# Shaping an antibody Fv against NAD kinase

An arginine stands out from a β-strand of NAD kinase (nadK) from Syntrophomonas wolfei, just beyond a serine, two leucines and a threonine. This stretch offered an antibody Fv both hydrophobic surface and hydrogen-bonding partners. All structures and outcomes described here are computed predictions, unverified by measurement.

Target sequence: MKIILVNNRFKENTEKKAQEIAGQLSALNVEVIIDNGLDEPYAGTVDFIMVLGGDGTMLRAARRYGQRAIPVLGVNMGTVGFLSNIEINELAEYLPLILREEYSLEARMMLEVAVFQQQSLLTRVFCLNELLLRSNSPRMLSFALEISGQKLEPYRGDGLIVSTTTGSTAYSLSAGGPIADPQLDAFIVTPVASHIINKRPLVVSPEREISLHLLEEREAIIGIDGQIKMDFGAENRVLIKRAPHPLLMVNLKAKPFFTSIDRSLQRQ

Starting Fv: VH: QVQLQQWGAGLLKPSETLSLTCAVYGGSFSGYYWSWIRQPPGKGLEWIGEIYDEGSTNYNPSLKSRVTISVETSKNQFSLKLSSVTAADTAVYYCAREGFLHWTPYGMDVWGRGTLVTVSS VL: DIEMTQSPDSLAVSLGERATINCRSSQSVLYRSFNKNYLAWYQQNPGQPPKLLIYWASTRESGVPDRFSGSGSGTDFTLTISSLQAEDVAVYYCQQYYTTPRTFGQGTKVEIK

In silico complex, binder last:
């Protein structure tokens, strides 16, 4: 059995704890690859991914490995979030179940985000929470939104968020979007400080394609999961689709979304 | 390993339509751009165009009015049609895959063996 | 269109010696957001299709010998063969994939002196 341990090297206790867990797994004849974010993602075959840290570390793991259909377990190291399943002090209790593959999986939709310069593909990235289009200056953006080729009236404001249902509790919520059940597949399209009073958040079928481009020359940024930043200008266009594969999140311990939602949000 | 096999008529008269097919073996068709490139005898390489596996296309502007690239996803095939050929279209025609690594394009990593197409007078 | 210009057009090098090929683009091929140059190098042996050697200006494709290396950024790029072997006799092309149309350099023929 081969496992990737994903951690954040800039937090001393996570790096030390990752080495301890790697030692424990090696003693059980499990091959361990540590991904601390400095090297390229491991390209070889693995059976399981264990994320040591908060939601930010899970977002990085999802971007790196989410399209590979590998079970991913979130292990909380202190700060309660939406994407961890067990606490670090419970890992020893659950480790036998992990090794015997005695757990369930919950699928979480991801976005596929393709950025173009005119007609040339510059990059294609995947994300778990959201794409943010925002102004990189004090001036408002004027931009076009198309949904499966259907042009909406132009937007004016600070930007736009296209999120998954998992991302509904992230930036989309702060911008006025709804909380969505993460078991649903949908896009949530949330305007950011819109100057157009009738621009409401939209919930859109996951089968749609969403396209964005600027209508005026402005300095803008595309943000991915709040962790990747890309310059975006009048010569650029972004296309957003449902990713080919969902993130497969491991459930070892019941963590009902609706009964825990106020508690999780208050700890932000 | 991924392999590309290409075929089509190799001898044409002026004004006919060039038609070539490329089949993909040993790998995924989805998630890639598929390209056609040509090389006149003794000359350099000219990119003709590309298609994403769902049918979105980009063509070289110099050829755009005469070029159609299409896909047959159920057969893992894509094709080139070039209308109204002349002697200037005599070339070796290659199909190729545009590769991606870490979600970034990195050039054409798999090529077909090439098909010589001669346009007689 | 981004025009790609190679120099020299041909190059004769003794076995075991260094071969150097230059490529210049008319516009930058650097995607600044990811700090990647969208430039590739290909080798083409007589009667064969091109073969990818180098991508992102400096990264060797799998299976390419260590004697091949790429360098440069923005508009100026170099392919170096540190110790020429008999099998390296070929035509070499640079190619940009930053924008459409994709464009190739005119090629550099490398021969044994």
């Amino acid at each position: 059995m081969k496992i990737i341990l994903v951690n954040n090297r800039f937090k001393e206790n996570t790096e030390k704890k990752a080495q301890e867990i790697a030692g424990q797994l090696s003693a059980l004849n499990v091959e361990v690859i540590i991904d601390n974010g400095l090297d390229e993602p491991y390209a070889g075959t693995v059976d399981f991914i264990m994320v040591l840290g908060g939601d930010g570390t899970m977002l990085r793991a999802a971007r790196r490995y989410g399209q590979r259909a590998i079970p991913v377990l979130g292990v909380n190291m202190g700060t309660v979030g939406f994407l961890s399943n067990i606490e670090i002090n419970e890992l020893a209790e659950y480790l036998p179940l992990i090794l015997r593959e005695e757990y369930s999986l919950e699928a979480r939709m991801m976005l596929e985000v393709a950025v173009f310069q005119q007609q040339s593909l510059l990059t294609r990235v995947f994300c778990l929470n959201e794409l943010l289009l925002r102004s990189n200056s004090p001036r408002m953006l004027s931009f076009a939104l198309e949904i499966s080729g259907q042009k909406l009236e132009p937007y004016r404001g600070d930007g736009l968020i296209v999120s998954t249902t998992t991302g509904s509790t992230a930036y989309s919520l702060s911008a006025g979007g709804p909380i969505a059940d993460p078991q649903l597949d949908a896009f949530i399209v949330t305007p950011v400080a819109s100057h157009i009073i009738n621009k409401r958040p939209l919930v859109v079928s996951p089968e749609r394609e969403i396209s964005l481009h600027l209508l005026e020359e402005r300095e803008a940024i595309i943000g991915i999961d709040g962790q990747i930043k890309m310059d975006f200008g009048a010569e650029n266009r972004v296309l957003i689709k449902r990713a080919p594969h969902p993130l497969l999140m491991v459930n070892l311990k019941a963590k009902p979304f609706f009964t825990s939602i106020d508690r999780s949000l208050q700890r932000q | 390993q991924v392999q590309l096999q290409q075929w089509g008529a190799g001898l044409l008269k002026p004004s006919e339509t060039l038609s070539l097919t490329c089949a993909v073996y040993g790998g995924s068709f989805s998630g890639y751009y598929w390209s056609w490139i040509r090389q006149p005898p003794g000359k350099g390489l000219e990119w003709i165009g590309e298609i994403y596996d769902e049918g979105s296309t980009n063509y070289n502007p110099s050829l755009k009015s005469r070029v159609t690239i299409s896909v047959e996803t159920s057969k893992n095939q894509f094709s080139l049609k070039l209308s109204s050929v002349t002697a200037a279209d005599t070339a070796v025609y290659y199909c190729a895959r545009e590769g991606f690594l870490h979600w970034t394009p990195y050039g054409m990593d798999v090529w077909g063996r090439g098909t010589l197409v001669t346009v007689s007078s | 269109d981004i025009e790609m210009t190679q120099s020299p057009d041909s190059l004769a090098v003794s076995l075991g010696e260094r071969a150097t090929i230059n490529c210049r683009s008319s516009q930058s091929v650097l995607y600044r957001s990811f700090n990647k140059n969208y430039l590739a190098w290909y080798q083409q042996n007589p009667g064969q299709p091109p073969k990818l050697l180098i991508y992102w200006a400096s990264t060797r494709e799998s299976g390419v010998p260590d004697r091949f290396s790429g360098s440069g950024s923005g508009t100026d790029f170099t392919l170096t063969i540190s110790s020429l072997q008999a099998e390296d006799v070929a035509v070499y092309y640079c190619q940009q994939y930053y924008t459409t149309p994709r464009t190739f350099g005119q090629g550099t023929k490398v021969e044994i002196k």

Numbering is sequential along each chain. Binder residues carry the prefix VH or VL, and residues without a prefix belong to the target.

In the starting model, VH Y52 and VH W103 lay against R124, VH Y33 and VH F100 covered L121, and VL Y31, VL Y38 and VL Y98 gathered around L122.

## Variant 1

Per the model, binding after VH D53H + VH Y106F + VL F34Y moved sharply upward relative to the starting design. In CDR-L1, VL F34 had rested on T123 and M230. Tyrosine preserved that packing and added a hydrogen bond to T123, suiting a patch with both polar and nonpolar character.

Neither VH position made steady contact before or after, while VH G31 lost a backbone hydrogen bond to R124 and VH H102 left P41. The new hydroxyl was a plausible source of the gain, but it was not tested alone. All three substitutions were carried forward.

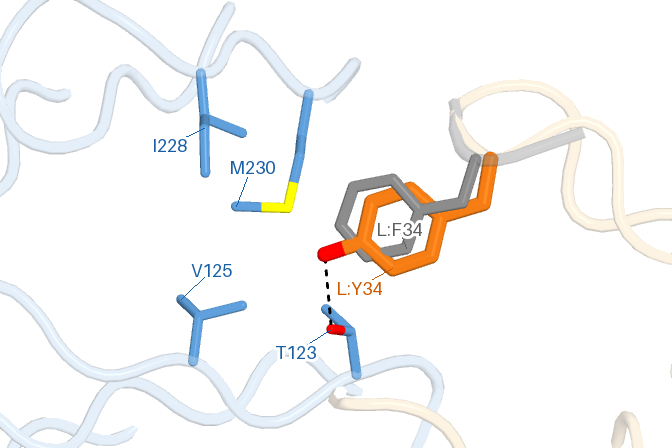
VL F34Y is shown with the old side chain in gray, the new one in orange, and target T123, V125, I228 and M230 in blue. The close-ups each come from a single predicted structure, whose polar contacts are dashed; the discussion ignores those that don't recur across predictions.

## Variant 2

With VH T104E + VL Y38V, predicted binding came out far weaker than for the running best. VL Y38 of CDR-L1 had packed against L122 and hydrogen-bonded to its backbone, whereas VH T104 of CDR-H3 had only grazed L122 and T123.

The variant could not be placed reliably on the target, so its contacts remained unknown. Valine may have been too short to replace the ring, or glutamate may have brought a charge too near a hydrophobic surface. Both were discarded.

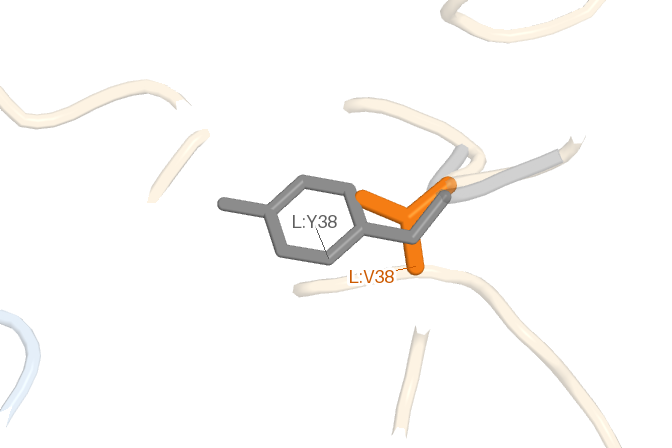
VL Y38V is shown with the previous binder superimposed on the new pose.

## Variant 3

For VH F100L + VH F106Y, the computed result was binding roughly on a par with the running best. Within CDR-H3, VH F100 had pressed against L121 and R124, which the smaller leucine scarcely reached. VH position 106 still made no steady contact.

Nearby, VH T104 gained a hydrogen bond to T123 and VH P105 settled on L121 and L122. However, VH Y52 lost its packing on R124, and VH W103 lost contacts with R64 and T123. These shifts may have cancelled out, and the running best was unchanged.

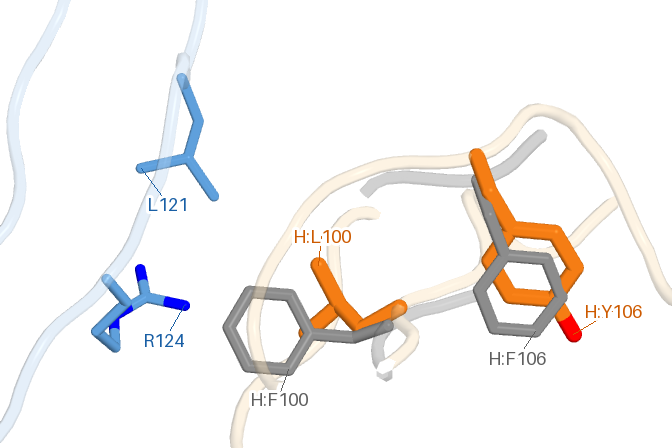
VH F100L and VH F106Y are shown with target L121 and R124.

## Variant 4

Following VH Y52W + VH F106Y + VL R32K, the Fv was predicted to bind much less tightly. In CDR-H2, VH Y52 had both packed against R124 and hydrogen-bonded to it. Tryptophan kept only the packing, as might be expected of a ring with no oxygen to accept a hydrogen bond from arginine. VH F100 also lost its packing on R124.

The other two positions had no steady contact in either form, making VH Y52W the likeliest cause, though not a proven one. The variant was set aside.

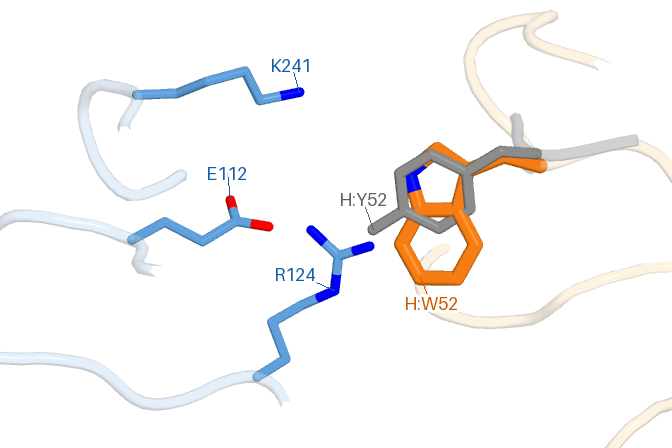
VH Y52W is shown with target E112, R124 and K241.

## Variant 5

Put simply, VL Y38F + VL T100N made the modelled Fv stick about as well as before. Phenylalanine stayed against L122 but, lacking a hydroxyl, gave up the bond to its backbone. In CDR-L3, asparagine retained threonine's contact with S120 and bonded to the Q119 backbone, which VH N58 released.

The ring at VL position 38 therefore seemed more important than its hydroxyl, although compensation by the second substitution remained possible. Neither was kept.

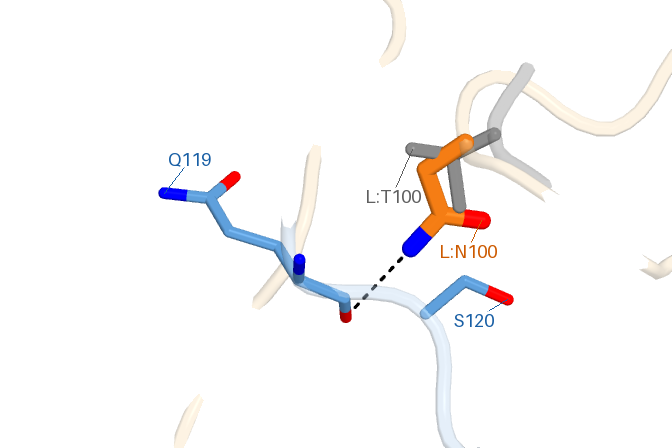
VL T100N is shown with target Q119 and S120.

## Variant 6

After VH F100L + VH L101K + VH F106Y, modelled binding moved upward relative to the running best. As in variant 3, VH L100 only brushed L121 and R124, while VH T104 engaged T123 and VH P105 covered both leucines. VH W103 lost contacts with R64, T123 and V125, but this time VH Y52 kept its packing.

Only VH L101K separated this sequence from variant 3, so lysine appeared to help in this setting. Neither it nor the original leucine touched the target steadily, leaving the mechanism unclear. This variant became the running best.

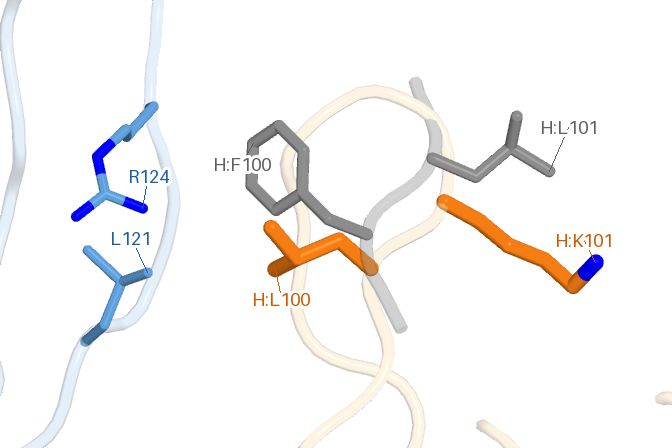
VH F100L and VH L101K are shown with target L121 and R124.

## Variant 7

With VH S56D + VH K101L + VL Q27K, predicted binding came out about equal to the running best. None of these positions, in CDR-H2, CDR-H3 and CDR-L1 respectively, held a steady contact before or after. Elsewhere, VL R32 formed a salt bridge with D231 and VL T99 bonded to Q118.

VH K101 thus seemed dispensable in this combination, perhaps because other changes offset its removal. The substitutions were not retained.

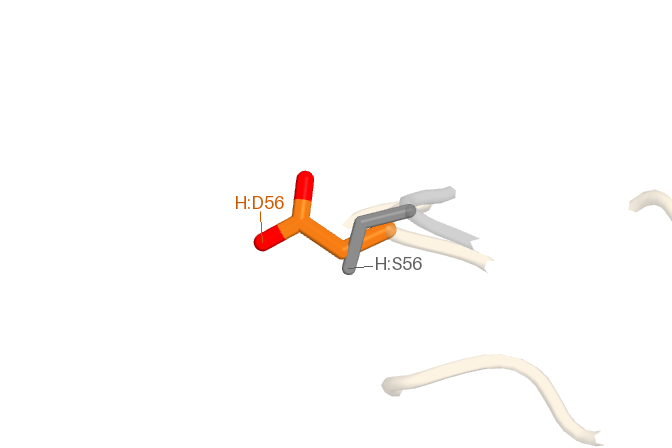
VH S56D is shown, with no target residue near enough to draw.

## Variant 8

For VH S56D + VH K101T + VH H102K, the computed result was a large loss of binding relative to the running best. The first two positions stayed out of steady contact. In CDR-H3, lysine lay against E40 as histidine had, but formed no salt bridge despite the opposite charges.

VH W103 exchanged its packing on R124 and F126 for contacts with T123 and V125, and VH T104 lost its hydrogen bond. The adjacent substitutions may have unsettled the loop, although their effects could not be separated. The variant was discarded.

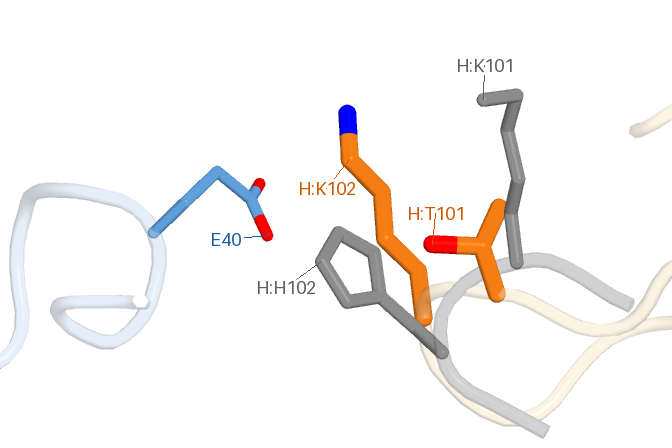
VH H102K and VH K101T are shown with target E40.

## Variant 9

Following VH S56D + VL N35Y, the Fv was expected to bind about as tightly as the running best. Neither position engaged the target steadily, even with a larger ring in CDR-L1. VH H102 slipped off E40 and VL Y34 off M230 without evident net cost. The running best stood.

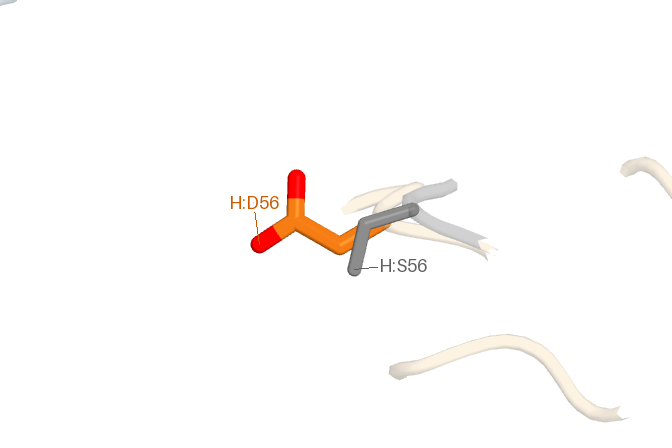
The VH S56D site is shown, with no target residue within drawing distance.

## Variant 10

In the prediction, VH S56D + VH K101R + VL R32K left the Fv sticking much as before. The VH positions again made no steady contact, and arginine preserved the positive charge in CDR-H3. In CDR-L1, the shorter lysine gave up a marginal contact with D231, and elsewhere VH H102 left E40. Neither loss appeared important, and nothing was carried forward.

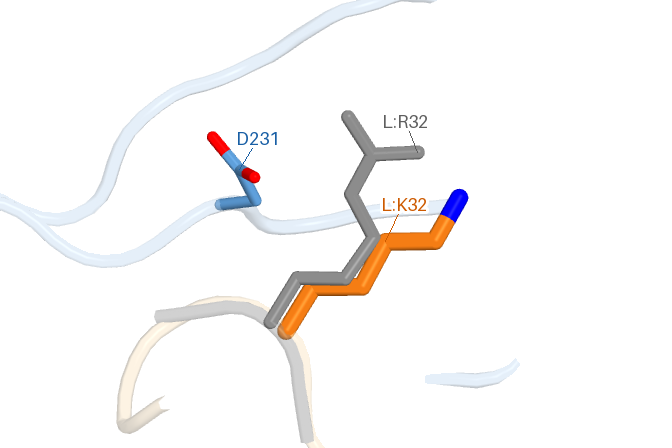
VL R32K is shown with target D231.

## Variant 11

Per the model, binding after VH S56E moved neither up nor down appreciably. Serine had made no steady contact, whereas the longer glutamate approached E209, a potentially repulsive pairing. VH P105 also left L122, and VL Y98 lost a hydrogen bond to Q117. The contacts did not explain why these changes were tolerated. The substitution was not adopted.

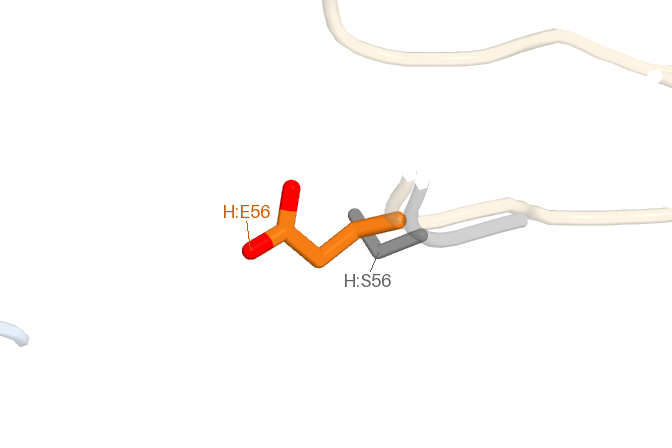
VH S56E is shown without any target residues.

## Variant 12

With VH E50Q + VH S56D + VH H102Q + VL T100L, predicted binding came out slightly stronger than for the running best. VH Q102 replaced histidine's packing on E40 with a hydrogen bond, a natural role for an amide facing a carboxylate. VL L100 extended threonine's contact with S120 to include Q119, although VH N58 lost its bond to the Q119 backbone.

The two CDR-H2 positions had no steady contact in either form. The small gain could not be assigned to one substitution, and all four entered the running best.

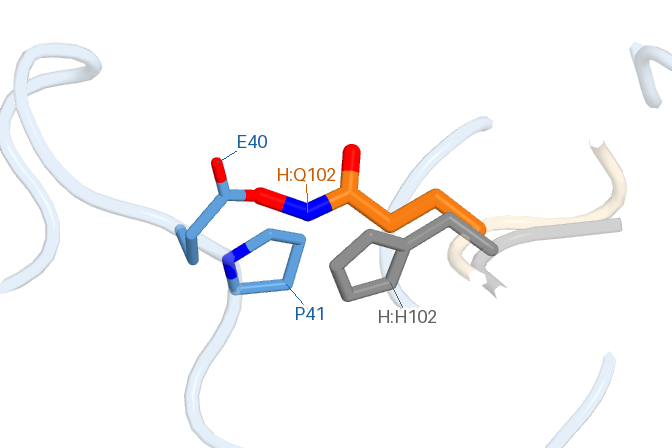
VH H102Q is shown with target E40 and P41.

## Variant 13

For VH T104E + VL Y31L, the modelled result was a large loss of binding. Glutamate kept threonine's hydrogen bond to T123 and added packing there. In CDR-L1, leucine kept tyrosine's contact with L122 and also reached M230. However, VH P105 left L121 and VL Y34 lost its bond to T123.

Both variants containing VH T104E had fared badly, suggesting a cost for drawing a carboxylate out of water here. Each had also removed a tyrosine beside L122, an equally plausible explanation. The pair was rejected.

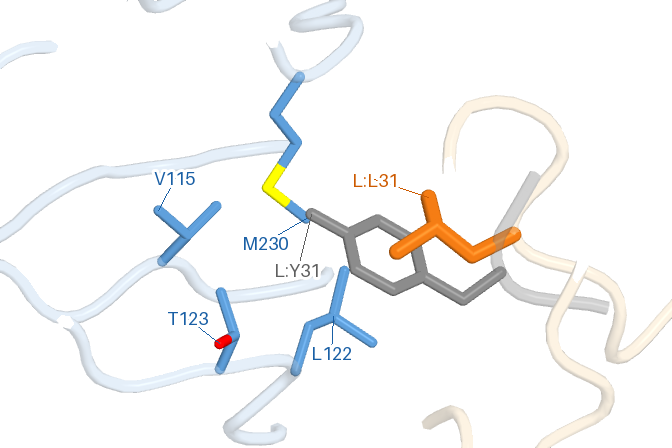
VL Y31L is shown with target V115, L122, T123 and M230.

## Variant 14

Following VH W103Q, the Fv was predicted to bind about as tightly as the running best. Glutamine preserved this CDR-H3 position's backbone-to-backbone hydrogen bond with R124 and its packing on R124 and F126. It also added a hydrogen bond to R124, which may have compensated for the lost ring. Tryptophan was retained.

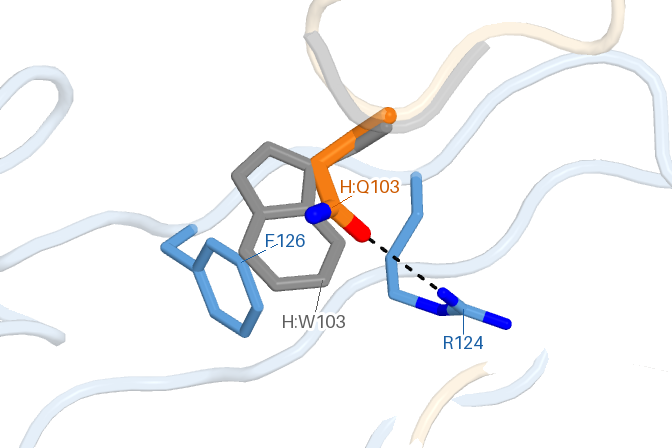
VH W103Q is shown with target R124 and F126.

## The resulting design

Variant 12 was the best overall, with predicted binding far stronger than at the start. It carried VH E50Q + VH D53H + VH S56D + VH F100L + VH L101K + VH H102Q + VL F34Y + VL T100L, and VH position 106 had returned to tyrosine. Its interface was modelled with confidence.

Final Fv: VH: QVQLQQWGAGLLKPSETLSLTCAVYGGSFSGYYWSWIRQPPGKGLEWIGQIYHEGDTNYNPSLKSRVTISVETSKNQFSLKLSSVTAADTAVYYCAREGLKQWTPYGMDVWGRGTLVTVSS VL: DIEMTQSPDSLAVSLGERATINCRSSQSVLYRSYNKNYLAWYQQNPGQPPKLLIYWASTRESGVPDRFSGSGSGTDFTLTISSLQAEDVAVYYCQQYYTLPRTFGQGTKVEIK

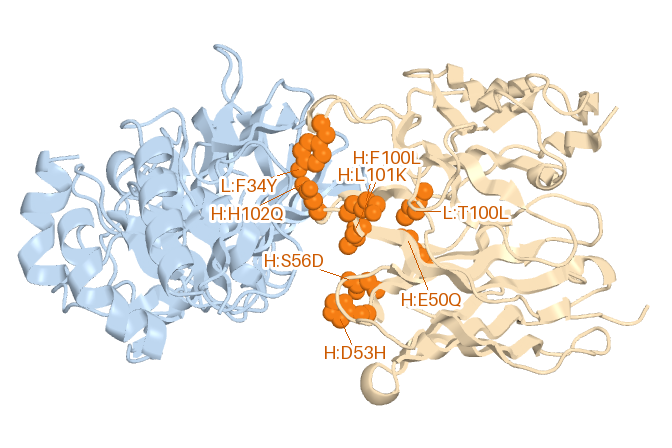
The final complex is shown with the target in pale blue, the binder in pale orange, and side chains that differ from the start as orange spheres.

## What this target wants from a binder

The predictions favored close coverage of the strand from S120 to F126. Rings at VL positions 31, 38 and 98 surrounded L122, while VH Y33 and VH P105 covered L121. Tyrosine suited VL position 34 and VH position 52, where it combined packing with hydrogen bonds to T123 and R124 respectively. VH position 103 accepted either tryptophan or glutamine, both preserving the backbone bond to R124.

The favored design also placed a small, neutral hydrogen-bonding residue, VH T104, at T123, glutamine at VH position 102 facing E40, and VL L100 and VL R102 at S120. Acidic residues at VH position 56 offered no clear benefit.

The predictions argued against tryptophan at VH position 52, threonine and lysine together at VH positions 101 and 102, glutamate at VH position 104, and aliphatic replacements for VL Y31 or VL Y38. Because each was tested alongside other substitutions, these cautions remained inferences.